The binder covers a largely hydrophobic surface on a phospholipase D-like domain-containing protein, formed by several helices and the strands and loops beside them. It is a 72-residue minibinder of two helices joined by a loop.

Target sequence: MTVLRRTLRTNARSALRADSLIRTALLAQLSAPGGEVWLVSAWVSDVDLVDNADGSFDYLLGEDPPLQCRLSDLLLMLAMSGTAVRVVTQDAPANAIFLERLALGRVERTDLEVFLDQDIHEKSLVGPGWMFDGSMNFTRNGLARNKEQISYTLDEPAAAQAVVDYQHEWRARGV

Starting binder: SEKIIEGLRKAAREAKELFRMALEYLREAEDSDDDDEENEEKIELLKAIAKLALDAEDKFVRAADELERAMQ

Predicted starting complex, target first:
Amino acid sequence: MTVLRRTLRTNARSALRADSLIRTALLAQLSAPGGEVWLVSAWVSDVDLVDNADGSFDYLLGEDPPLQCRLSDLLLMLAMSGTAVRVVTQDAPANAIFLERLALGRVERTDLEVFLDQDIHEKSLVGPGWMFDGSMNFTRNGLARNKEQISYTLDEPAAAQAVVDYQHEWRARGV
Amino acid sequence: SEKIIEGLRKAAREAKELFRMALEYLREAEDSDDDDEENEEKIELLKAIAKLALDAEDKFVRAADELERAMQ
């Protein structure tokens, strides 16, 4: 099986925006939960991904749904609905809001773990059969506004191998 | 539950539009006179984006259909 890694530059005028790709992948995962989703990035801002101002996503987003659904909201929803969510990031001021929202939203049934690692060189978001990796920034400017380089793999064996590698790196060692 | 179905239908329509756009870019790349490695990599990426969009649309439609049937 050939692993395909490709780069596409996007911008604010392109119909193939990074936030649209990520939103689509995460919403699809929410509608058909299972497996694992990994976010590995030294820097994460809690960006808006789903516009729910008209209420179209209310029932998918649960009780008291937000008007703007952020990355932290989607990760918590996945973790409560049958997907194991794993977040690897730095304990740094830049990530504080994102980490605080994850902590405040976790309850006993939330299958979400956070691993703090100060030596992260990857930027990836991986789920069953899909992976975004490479130069993509998980920031407001990187995802929504400006020219951005997307590098990702849409191959189930490659995504599964990434999850195995991450489990080995952080879950097995962090215990 | 009718709102859940409509949300899923909206998500499906957005995925379908993403698929259509990816196919449009793919056709442009395939029709290009540039037949180098960079263009081949672009073609493979656009195929992957189209597959992502198609798989997502299928999931949204299936989920919506299942809920609609459960309500009947």

All structures here are models, and every verdict on binding is a prediction computed from the modeled interface, not a measurement. Each variant is compared with the reference, the best design so far. Mutations are always in the binder.

Lys3Arg/Leu52Pro ranks lower than the starting design. Lys3, on the first helix, grazes the target's Gly55 and Ser56, while Leu52, on the second, lightly touches target Leu21, Ala25, Trp130 and Leu154. The variant cannot be placed reliably on the target. Proline disrupts helices and is the likelier cause, though the two mutations are not separated.

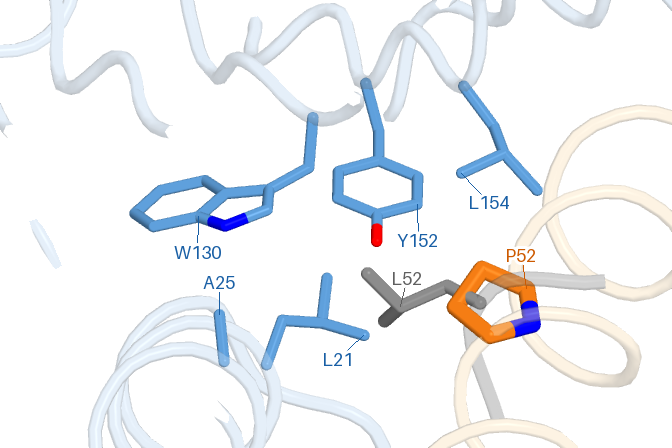
Leu52Pro beside target Leu21, Ala25, Trp130, Tyr152 and Leu154, with the old side chain gray, the new one orange and target residues blue. Here and below, any dashes link polar atoms that lie close in one sampled model; only those that persist from model to model count as bonds in the text.

Ile4Leu/Glu44Lys ranks about level with the reference. Leucine rests against the target's Tyr59 as isoleucine does, a conservative exchange on the first helix. On the second, Glu44 has no lasting contact and lysine only brushes target Leu4 and Arg6. Neither mutation is kept.

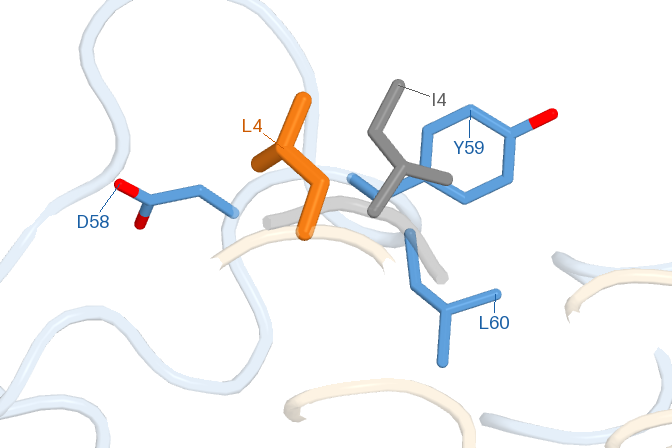
Ile4Leu near target Asp58, Tyr59 and Leu60.

Ala11Ser is predicted to boost binding greatly. Alanine at this first-helix position just reaches the target's Phe57, whereas serine hydrogen-bonds to target Tyr59. Binder Leu18 also gains packing against target Ala15. The hydroxyl plausibly supplies a polar anchor while adding little bulk. This variant becomes the reference.

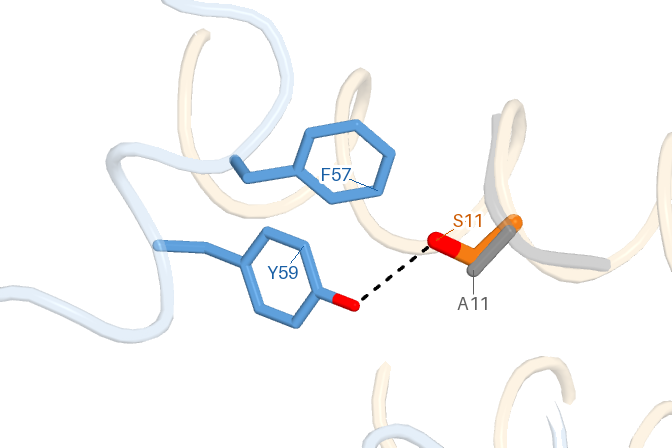
Ala11Ser near target Phe57 and Tyr59.

Leu52Phe ranks far lower. In the reference, leucine nestles against the target's Phe132 and Tyr152; with phenylalanine, no dependable binding pose emerges. Aromatic neighbors might seem to invite another ring, but the space probably suits leucine's smaller, more flexible side chain.

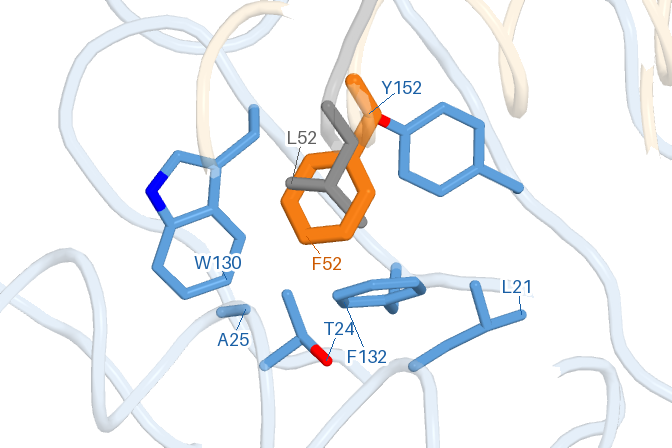
Leu52Phe among target Leu21, Thr24, Ala25, Trp130, Phe132 and Tyr152.

Lys3Ser/Leu52Trp is predicted to bind much more weakly. Serine removes the charge with which Lys3 now forms a salt bridge to the target's Asp58, and tryptophan puts a still larger ring where leucine meets target Phe132 and Tyr152. The complex is not modeled with confidence. Crowding would fit the phenylalanine result, but either mutation could contribute.

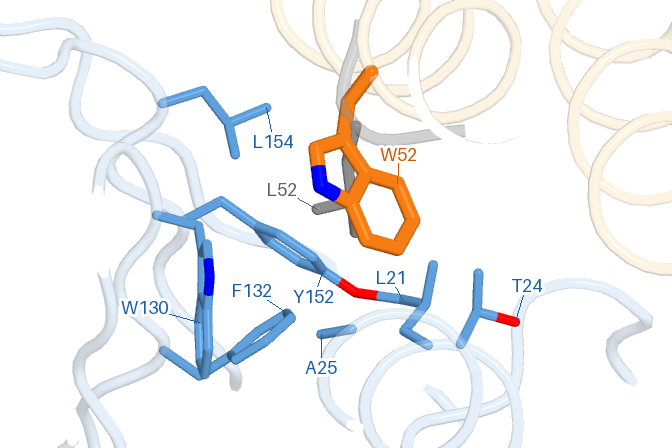
Leu52Trp among target Leu21, Thr24, Ala25, Trp130, Phe132, Tyr152 and Leu154.

Lys59Arg is predicted to diminish binding sharply. Lys59, on the second helix, lies against the target's Ala28 and Ala32, presumably using its hydrocarbon stem. Arginine keeps the charge, yet the binder's placement becomes uncertain. Its broad guanidinium group may fit this spot poorly, although no new contacts are available to confirm that.

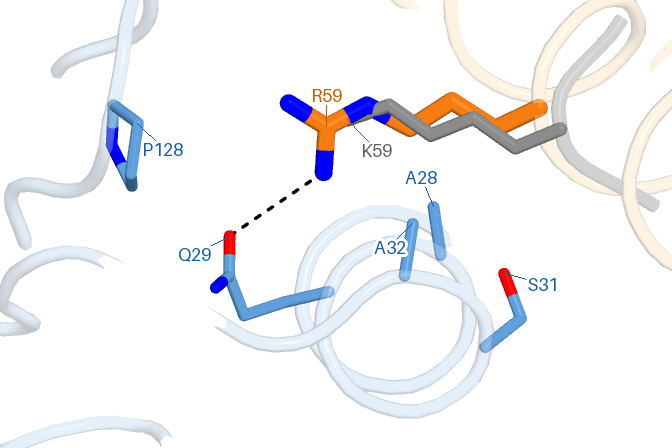
Lys59Arg near target Ala28, Gln29, Ser31, Ala32 and Pro128.

With Gly7Ile, the design ranks much lower. Glycine lets the first helix skim the target's Ser56 and Tyr59, and the isoleucine variant has no trustworthy pose. A branched side chain probably holds the helix away from this loop and helix on the target.

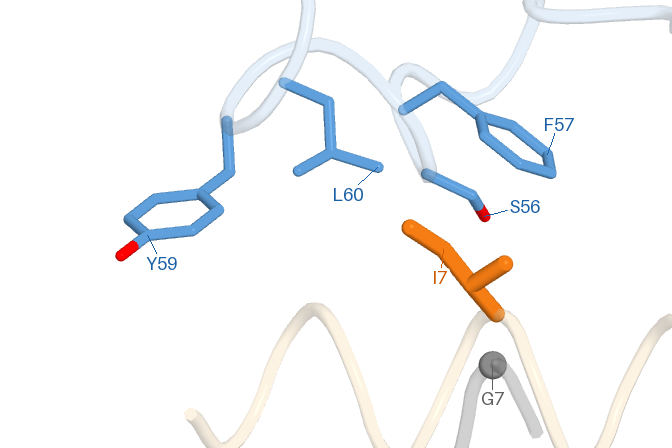
Gly7Ile facing target Ser56, Phe57, Tyr59 and Leu60.

Ala53Val is predicted to strengthen binding substantially. Ala53, on the second helix, has no persistent target contact, while valine just reaches the target's Leu21 and Thr24. Elsewhere, binder Leu18 loses its packing with target Thr24, and binder Ala48 and Leu52 lose theirs with target Tyr152. Valine may fill a small gap and reseat the helices, but the contacts do not explain so large a gain. The new reference carries Ser11 and Val53.

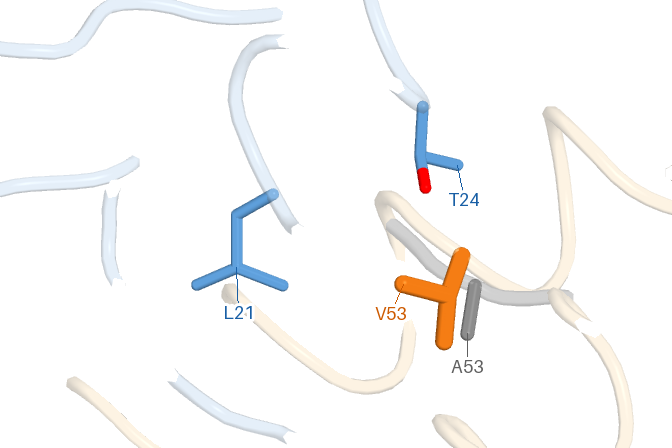
Ala53Val near target Leu21 and Thr24.

Ser11Thr is predicted to weaken binding. In this reference, serine only lightly touches the target's Phe57 and Tyr59. Threonine presses against Phe57, and binder Leu8 gains contact with target Leu60, but binder Lys10 loses its salt bridge to target Asp54. The extra methyl group may shift the helix, at a cost the added packing does not repay.

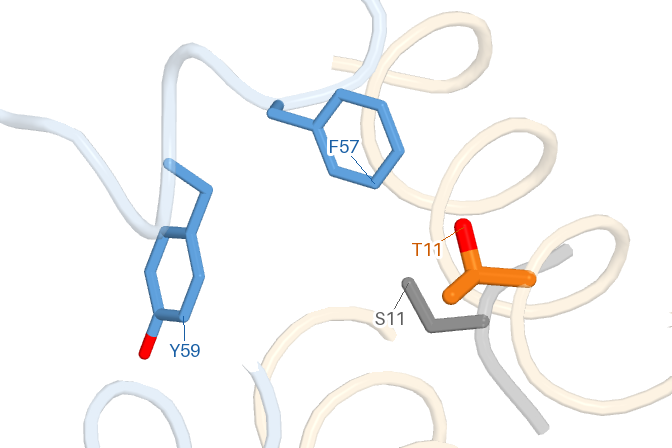
Ser11Thr near target Phe57 and Tyr59.

Val53Lys ranks far below the reference. Valine's light contact with the target's Leu21 and Thr24 gives way to a model with no settled pose. A long, charged side chain is probably hard to accommodate beside this mostly nonpolar patch, where the predictions prefer valine to both alanine and lysine.

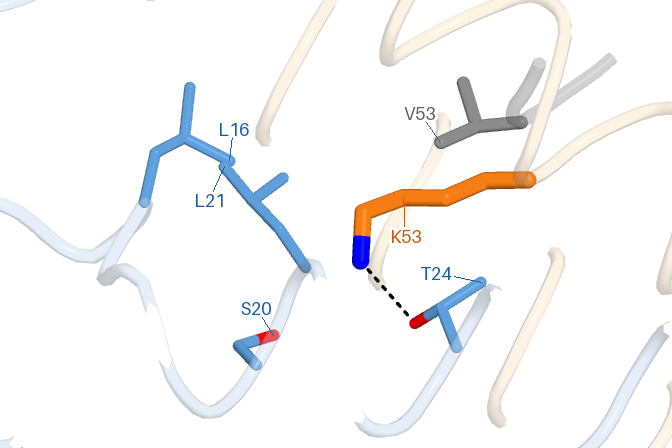
Val53Lys near target Leu16, Ser20, Leu21 and Thr24.

Glu41Arg is predicted to diminish binding. Glutamate, early in the second helix, grazes the target's Arg6, while arginine finds no steady partner. This end of the target is rich in arginine, so charge repulsion is a reasonable explanation.

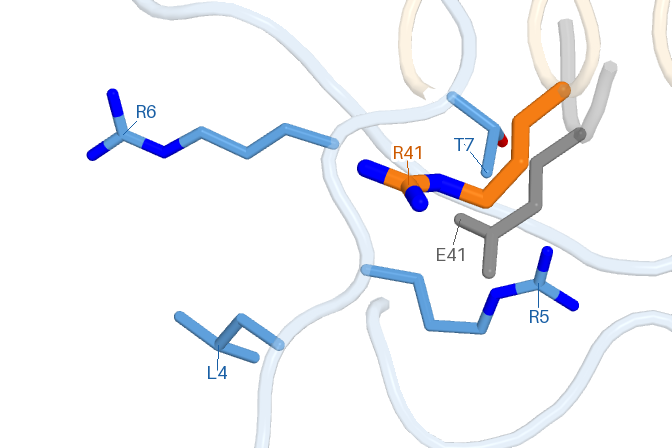
Glu41Arg near target Leu4, Arg5, Arg6 and Thr7.

Asp35Gln/Lys42Leu is predicted to bind more tightly. Position 35, in the loop, has no sustained target contact before or after. On the second helix, Lys42 only brushes the target's Thr7 and Leu8, whereas leucine packs against target Leu8 and Arg9. Binder Tyr25 also trades target Leu16 for Leu8, Asn11 and Ala12. Swapping a positive charge for a nonpolar group beside this basic helix looks helpful, but neither mutation is tested alone. Both join the reference.

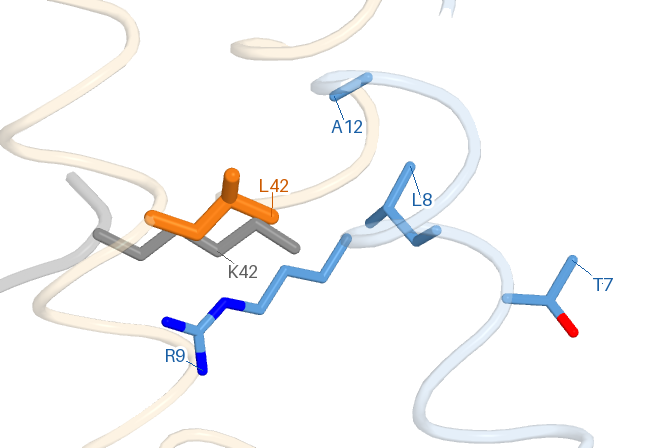
Lys42Leu near target Thr7, Leu8, Arg9 and Ala12.

Lys10Thr/Phe60Ser is predicted to weaken binding severely. In the reference, Lys10 hydrogen-bonds from the first helix to the target's Ser56, and Phe60, on the second, covers target Leu27, Ala28 and Ser31. The variant yields no credible pose. Shortening both side chains probably removes a polar link and a broad hydrophobic contact, and their shares of the loss are unknown.

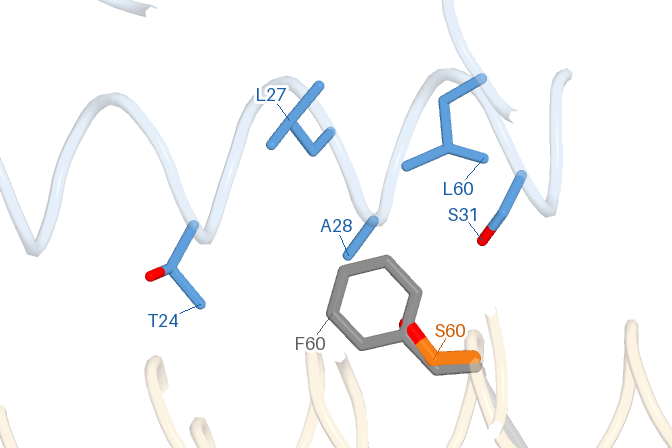
Phe60Ser, with the variant laid onto the earlier design's pose, near target Thr24, Leu27, Ala28, Ser31 and Leu60.

Leu52Phe, made now in the current reference, ranks far lower. Leucine sits against the target's Trp130, Phe132 and Leu154. Phenylalanine keeps Trp130 and Leu154 but exchanges Phe132 for Ala25. Farther away, the hydrogen bonds from binder Lys10 and Ser11 to target Ser56 and Tyr59 disappear, as does binder Asp34's packing against target Arg5. This suggests that the ring fits only by displacing the binder.

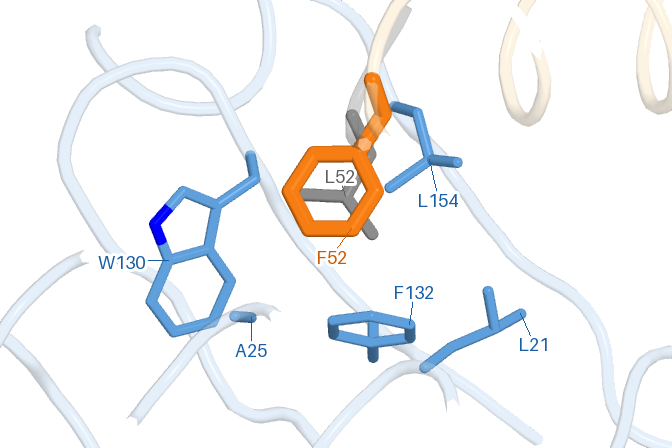
Leu52Phe among target Leu21, Ala25, Trp130, Phe132 and Leu154.

Glu14Ala is predicted to bind far more weakly. Glutamate, on the first helix, merely grazes the target's Phe57, and alanine has no regular contact. Binder Tyr25 moves from target Leu8 back to Leu16, and binder Leu45 gains target Arg6. Meanwhile, binder Met21 loses target Leu16, and binder Lys10 loses its hydrogen bond to target Ser56. Glu14 may help position Lys10, one turn away, but its own target contact cannot account for the drop.

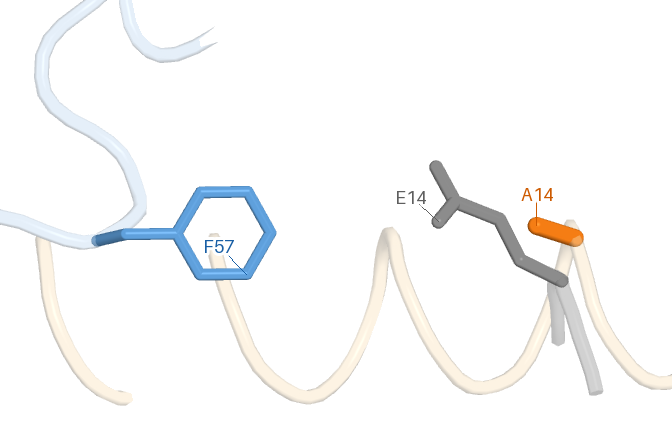
Glu14Ala near target Phe57.

The best design overall carries Ala11Ser/Asp35Gln/Lys42Leu/Ala53Val. It ranks far higher than the start, and its interface is predicted with confidence.

Final binder: SEKIIEGLRKSAREAKELFRMALEYLREAEDSDDQDEENEELIELLKAIAKLVLDAEDKFVRAADELERAMQ

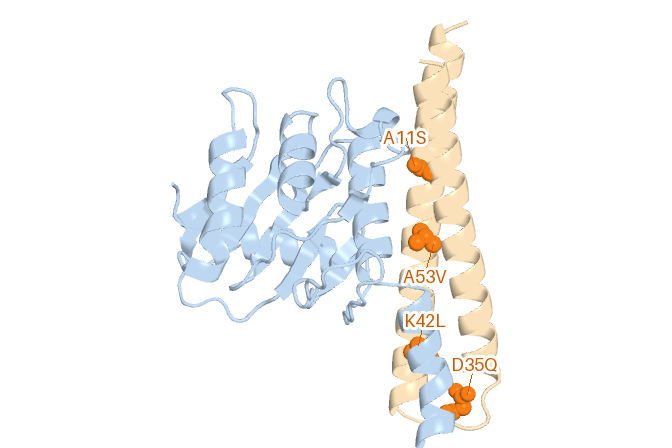
The whole final complex, with the target pale blue, the binder pale orange and side chains that differ from the start as orange spheres.

Against this target, the predictions favor nonpolar side chains of carefully matched size. Binder position 52 favors leucine against target Trp130, Phe132 and Leu154, and position 53 favors valine near target Leu21 and Thr24. Binder Met21, Leu45, Ala48 and Ile49 extend this hydrophobic surface, while Lys59 and Phe60 cover the region around target Ala28.

Around the target's Tyr59, the models favor small residues: binder Gly7 hydrogen-bonds to it through the backbone, and Ser11 also forms a hydrogen bond. Binder Ile4 and Leu8 pack alongside, and Lys10 reaches target Ser56. The target's arginine-rich start is matched by nonpolar packing and negative charge, with binder Tyr25 and Leu42 against target Leu8, Asp34 and Asp36 paired with target Arg5, and Glu38 paired with target Arg9.

The predictions disfavor added bulk at binder positions 7 and 11, aromatic rings and probably proline at 52, lysine at 53, and arginine at 41 or 59. They also favor keeping Glu14, which shows that a residue with little direct contact can still matter.